Substitutions in a minibinder against a PqqD family protein

The target is a PqqD family protein from unclassified Bacteroidota.

Target sequence: MDKKYVRKKELLSSRMDNEIVMMHPESGKYFALNPVASRIWDLLETPHNLNELIEKLLKEFDVSEETCCKEVSAFLKEMSEKKLVVISEQG

Starting binder sequence: LLDLLDRNGKKMVELDEEEVDRILVRMIARGAPGAHELVAEYFKQRTGKEIDLSDEQLLEIVQKIAKEKGVDPEEVTFDDLIEAILN

Every structure here is computed, and every binding outcome is a prediction from the modeled interface, not a measurement.

The first trial places Val20 to Leu, Leu38 to Phe and Glu41 to Asp on the binder; predicted affinity decreases relative to the baseline, the best design so far, which here is the starting sequence. Binder Leu38, in the second helix, lies against target Leu12, Ser13, Ser14, Val21, Met22 and Tyr30. Phe keeps these neighbors but loses the backbone hydrogen bond to Tyr30, perhaps because its ring fits differently. The shorter Asp41 trades target Leu12 for a hydrogen bond to Tyr30, which Leu20 still touches.

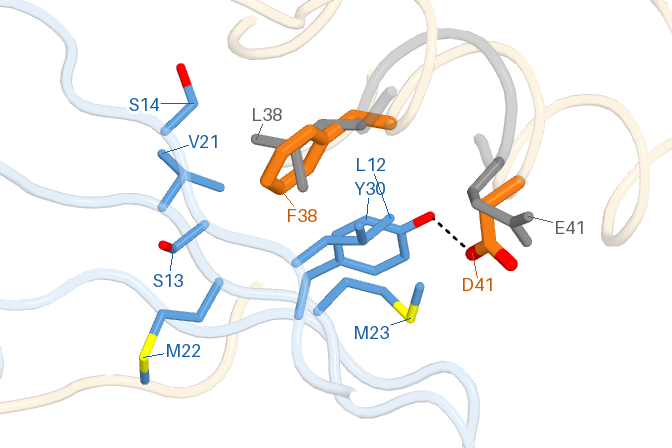
Leu38 to Phe and Glu41 to Asp near target Leu12, Met23 and Tyr30, with old side chains gray, new ones orange and target residues blue. Each close-up shows one of several predicted models, with close polar atoms joined by dashes; the text follows the consensus of the predictions, so the two can differ.

Applied to the baseline, Lys11 to Arg, Leu15 to Gln and Ala32 to Ser are predicted to disfavor binding. In the binder's loops, Arg11 preserves the salt bridge to target Glu71, and Ser32 adds a hydrogen bond to the backbone of target Arg15. Gln15 keeps its contacts but sets a polar amide against target Tyr30, Phe31 and Ala32, a plausible cost on such a hydrophobic surface.

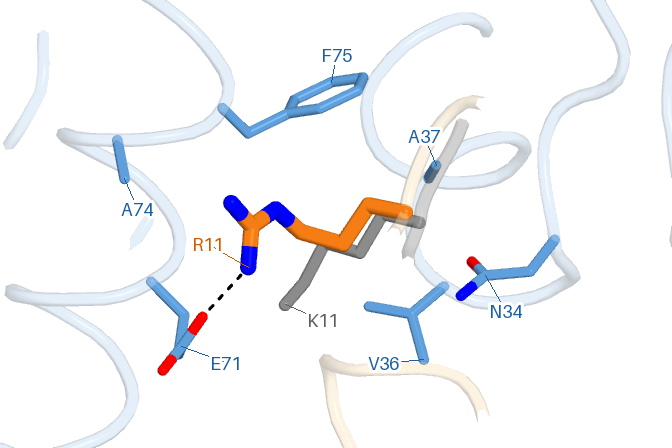
Lys11 to Arg beside target Asn34, Glu71 and Phe75.

With Leu2 to Lys, Val13 to Asn and Gln45 to Leu, the prediction is rough parity, and the baseline stays. Binder strand residue 13 bonds to target Ala32 backbone to backbone, which Asn does just as Val did. Lys2 leaves target Glu19, and Leu45 cannot hydrogen bond to the backbone of target Gly28, suggesting that neither contact is essential.

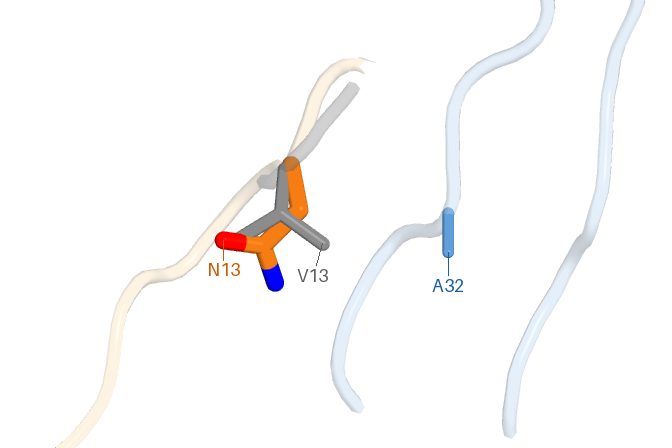
Val13 to Asn opposite target Ala32.

Introduced into the binder, Leu2 to Tyr, Glu37 to Asn and Leu38 to Glu give a compromised predicted affinity. Glu38 forms hydrogen bonds with target Ser13 and Ser14 but abandons Val21 and Met22, while Asn37 only grazes target Leu12 and Tyr2 leaves target Glu19. The new bonds probably fail to repay the lost hydrophobic contact and the cost of stripping water from a carboxylate.

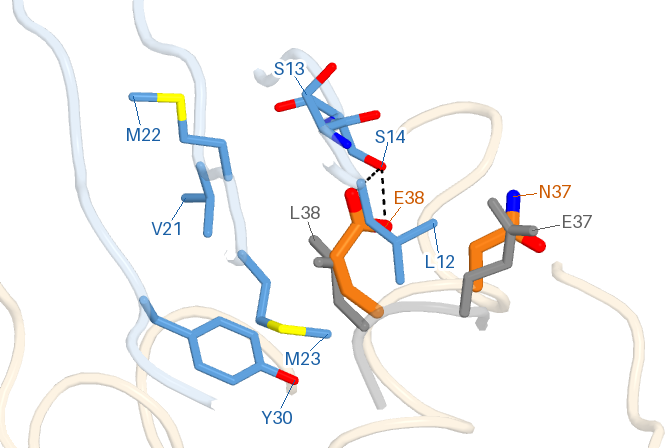
Leu38 to Glu and Glu37 to Asn near target Leu12, Ser13, Ser14 and Val21.

The next variant carries Leu5 to Met, Lys10 to Arg and Glu14 to Met; its predicted affinity about matches the baseline, which is retained. Binder Arg10 gains a salt bridge to target Glu78, while Met14 gives up one to target Lys29, and Met5 loses target Ala32 and Leu33. These changes may cancel, or each may matter little.

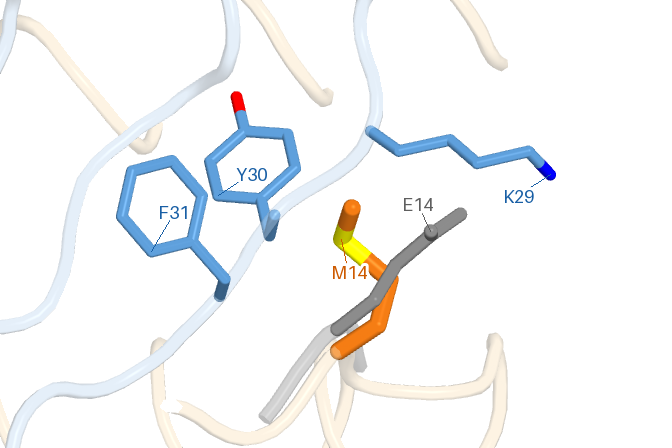
Glu14 to Met beside target Lys29, Tyr30 and Phe31.

Applied to the baseline, Lys10 to Phe, Met12 to Leu and Gln45 to Met are predicted to favor binding, and all three are carried forward. Binder loop residue Lys10 hardly reached the target, whereas Phe settles against target Val36, Ala37, Ile40, Glu71, Val72 and Phe75. On the binder's strand, Leu12 keeps target Phe31, Leu33, Met79 and Leu84, while Met45 loses the bond to target Gly28. Covering the largely hydrophobic patch between the target's helices is a likely benefit, though no substitution is isolated.

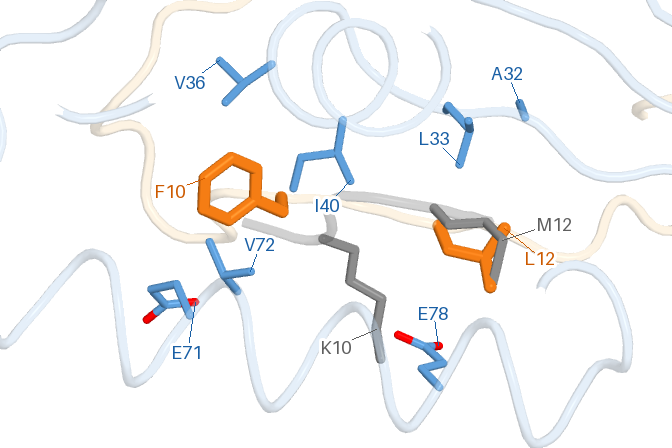
Met12 to Leu and Lys10 to Phe among target Leu33, Val36, Ile40, Val72 and Glu78.

For Gly9 to Thr, Val13 to Ile and Leu38 to Thr, the prediction is a large affinity loss. Binder residues 9 and 13 keep their backbone bonds, but Thr38 replaces leucine's whole set of contacts with a hydrogen bond to target Ser14. A small polar side chain seems unable to cover the surface around target Val21 and Tyr30.

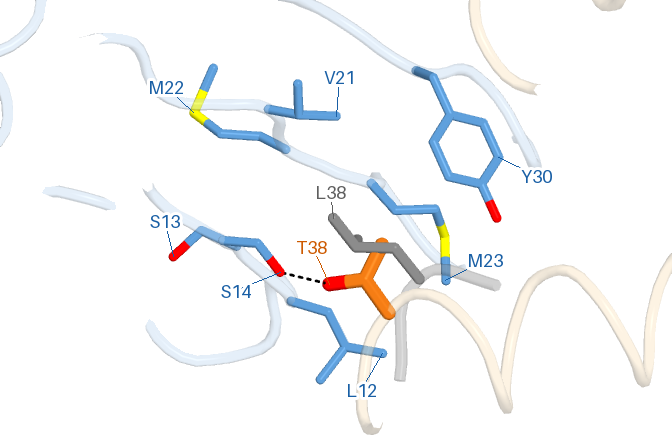
Leu38 to Thr near target Ser14, Val21 and Tyr30.

Introduced into the binder, Leu2 to Ala, Phe10 to Tyr and Ala32 to Met leave predicted affinity severely compromised. Tyr10 loses the patch that Phe occupied and merely brushes target Asn34, possibly because its hydroxyl is hard to bury there. Met32 gains contact with target Met16, and Ala2 replaces a residue that had no consistent partner.

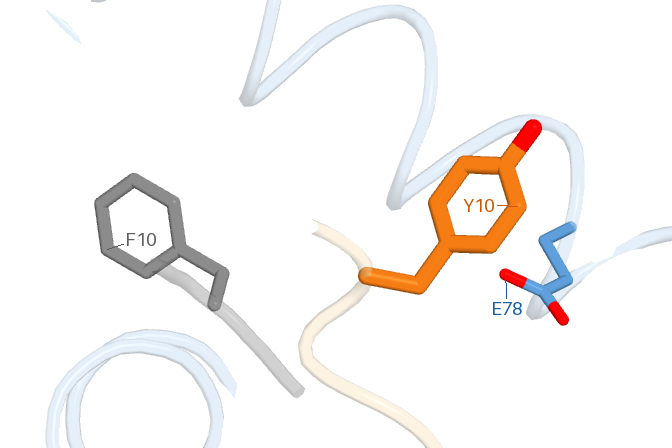
Phe10 to Tyr with target Glu78, the old binder laid onto the new pose.

With Lys11 to His, Leu15 to Phe and Ile23 to Trp on the binder, predicted affinity falls far below the baseline. His11 keeps its bonds to target Asn34, Phe15 exchanges target Phe31 for Val21, and Trp23, in the first helix, adds target Met16. The contacts do not explain so large a drop, although crowding by the larger rings near Val21 is possible.

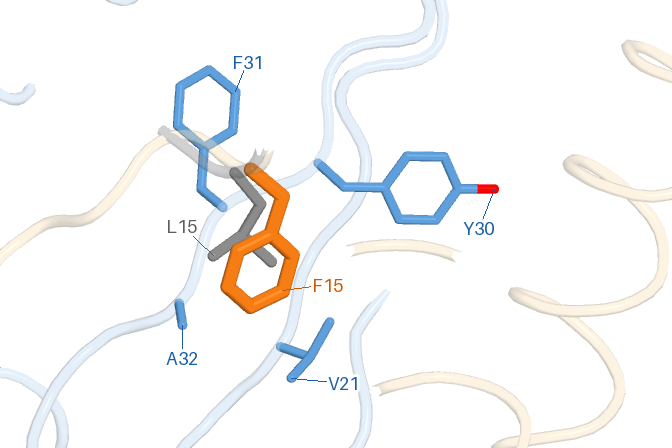
Leu15 to Phe among target Val21, Tyr30, Phe31 and Ala32.

Applied to the baseline, Lys11 to His, Leu12 to Ile and Glu37 to Arg are expected to disfavor binding. Binder His11 and Arg37 keep their predecessors' partners. Ile12 gains target Phe75 and Lys82 but loses Leu84, and binder Glu14 loses its salt bridge to Lys82. Isoleucine branches closer to the backbone than leucine and may fit this pocket less well.

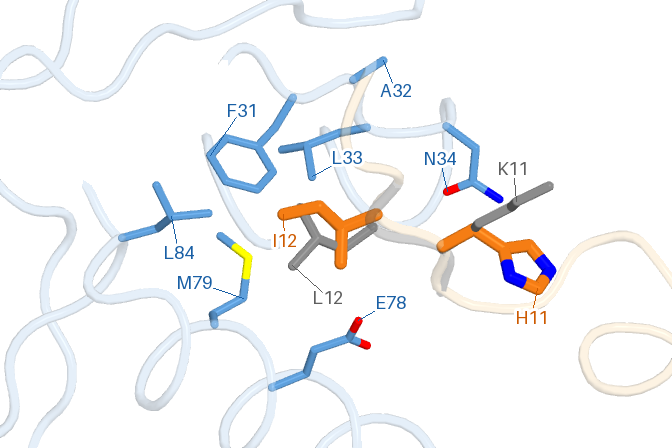
Leu12 to Ile and Lys11 to His near target Phe31, Asn34, Met79 and Leu84.

Leu2 to Ile, Lys11 to Pro and Leu12 to Met yield a predicted affinity loss. Binder Pro11 lacks an amide hydrogen and retains only part of the backbone bonding to target Asn34. Nearby, binder Gly9 loses its bond to Asn34 and Phe10 slips off target Val36 and Ala37, suggesting a shifted loop. Met12 trades target Leu84 for Lys82, and Ile2 finds no stable partner.

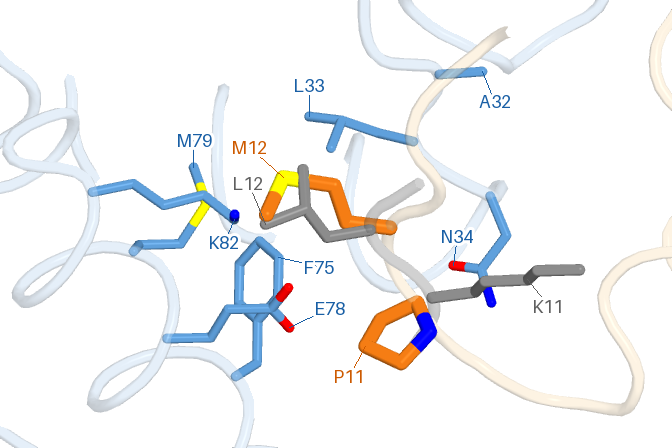
Leu12 to Met and Lys11 to Pro near target Leu33, Asn34, Phe75 and Lys82.

Introduced into the binder, Lys11 to Gly, Glu41 to Pro and Tyr42 to Met reduce the computed affinity. Gly11 keeps a backbone link to target Asn34 but has no side chain to lay against it. Pro41 loses target Leu12 and may distort the binder's second helix, while Met42 preserves the contacts with target Tyr30.

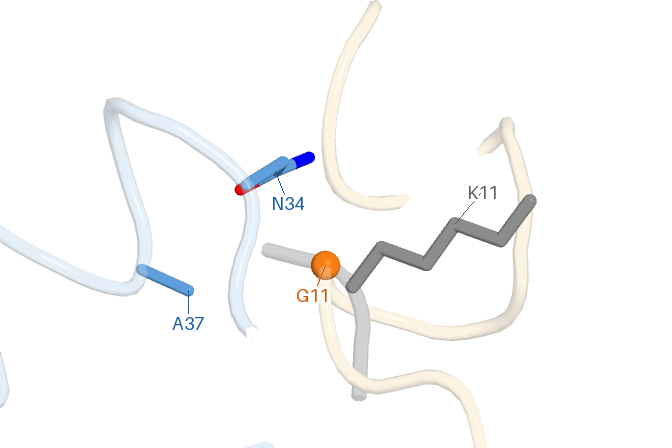
Lys11 to Gly beside target Asn34 and Ala37.

The variant with Phe10 to Ile, Glu14 to Lys and Leu38 to Ala has a predicted affinity far below the baseline. The binder cannot be placed reliably, so only the old contacts guide us. Two well-embedded hydrophobic side chains shrink, and a positive charge replaces the glutamate that paired with target Lys29 and Lys82. Any of these could contribute.

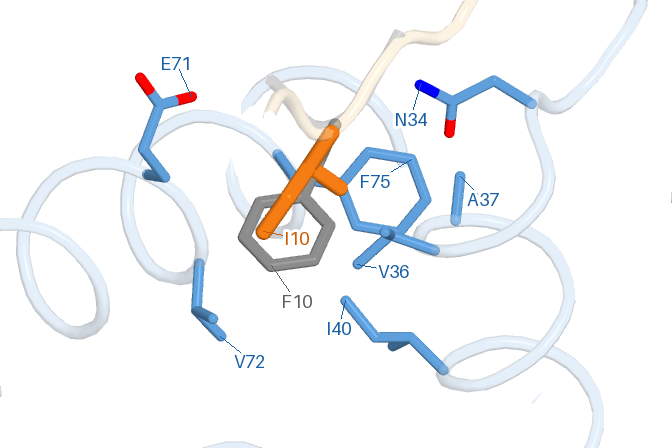
Phe10 to Ile with target Val36, Ile40, Val72 and Phe75.

Applied to the baseline, Lys11 to Gly, Leu12 to Phe and Gly34 to His are predicted to weaken binding. Binder Gly11 again thins the contact with target Asn34, and loop residue His34 only skims target Ser13 and Ser14. Phe12 reaches target Phe75 and Lys82 but loses Leu84, as Ile and Met did, hinting that shape matters here alongside hydrophobicity.

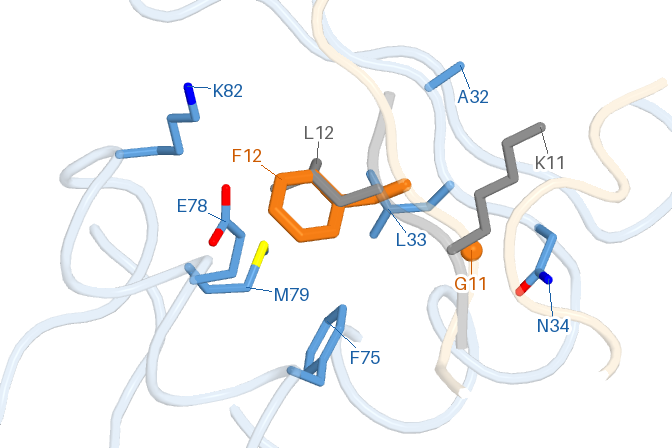
Leu12 to Phe and Lys11 to Gly near target Leu33, Asn34, Phe75 and Met79.

Lys11 to Met, Ala35 to Val and Glu41 to Ala bring a predicted affinity gain, and all three enter the baseline. Binder Met11 keeps the backbone pairing with target Asn34 and extends onto Val36, Ala37, Glu71 and Phe75, while Phe10 withdraws from Val36 and Ala37. An uncharged, flexible chain plausibly suits this patch better than lysine. Val35 stays peripheral, Ala41 loosens its hold on target Leu12 and Met23, and binder Leu1 now meets target Met16 and Glu19, so the credit cannot be assigned to one substitution.

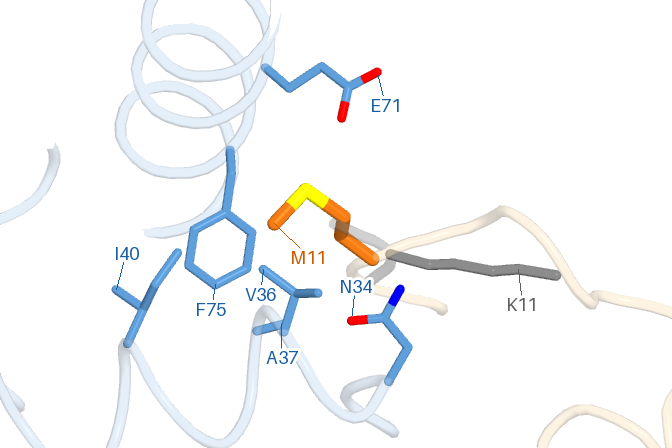
Lys11 to Met among target Asn34, Val36, Ala37, Glu71 and Phe75.

Introduced into the binder, Arg30 to Tyr, Glu37 to His and Leu38 to Ile give a lower predicted affinity. In the binder's first helix, Tyr30 replaces a salt bridge to target Asp17 with hydrogen bonds. Ile38 loses target Met22 and the backbone bond to target Tyr30, while His37 still touches target Leu12. Either the missing charge pair or the altered branching could be responsible.

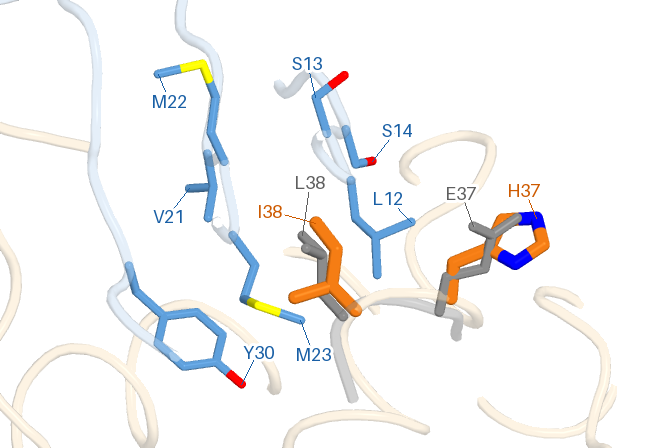
Leu38 to Ile and Glu37 to His near target Leu12, Met22 and Tyr30.

With Leu12 to Glu, Leu24 to Met and Glu37 to Gln on the binder, predicted affinity decreases sharply relative to the baseline. Binder Glu12 loses target Phe31, Leu33, Met79 and Leu84 and sits near the like charge of target Glu78. Lost burial and repulsion probably outweigh the closer contact of binder Met24 with target Tyr30. Gln37 keeps target Leu12.

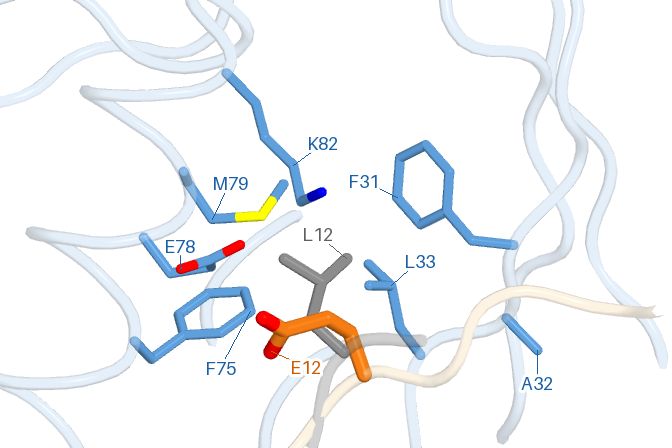
Leu12 to Glu among target Phe31, Leu33, Glu78 and Met79.

The best design overall combines Lys10 to Phe, Lys11 to Met, Met12 to Leu, Ala35 to Val, Glu41 to Ala and Gln45 to Met. It is predicted to bind far better than the start, with a confidently modeled interface.

Final binder sequence: LLDLLDRNGFMLVELDEEEVDRILVRMIARGAPGVHELVAAYFKMRTGKEIDLSDEQLLEIVQKIAKEKGVDPEEVTFDDLIEAILN

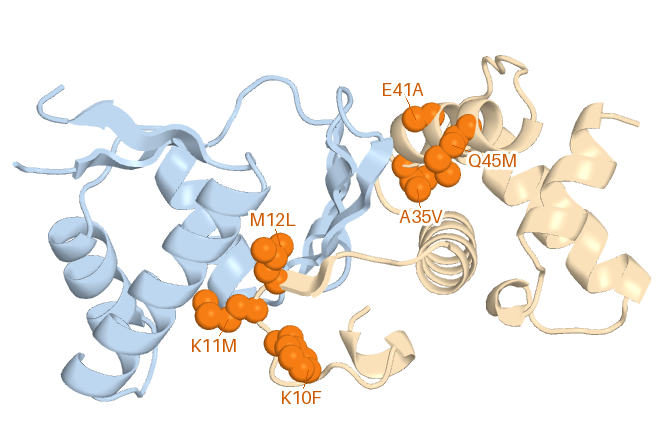
The final complex, with the target pale blue, the binder pale orange and side chains that differ from the start as orange spheres.

For this target, the predictions favor backbone pairing from binder residues 11, 13 and 15 to target Asn34, Ala32 and Tyr30, supported by hydrophobic side chains. They favor leucine at binder position 12 against target Phe31, Leu33, Met79 and Leu84, at 15 against Tyr30 and Phe31, and at 38 against Leu12, Val21 and Tyr30. The patch around target Val36 and Phe75 appears to want hydrophobic cover, first supplied by binder Phe10 and finally by Met11, with Phe10 then keeping just a backbone bond to Asn34. Binder Glu14 and Arg30 supply complementary charges for target Lys29 and Lys82, and for Asp17, respectively, while binder positions 2, 13 and 45 seem more tolerant.

The predictions argue against charged or polar residues at binder positions 12, 15 and 38, shrinking residue 38, glycine or proline at 11, and assuming that a similar side chain can stand in for leucine or for Phe10. Because substitutions were always made in groups, each preference remains an inference.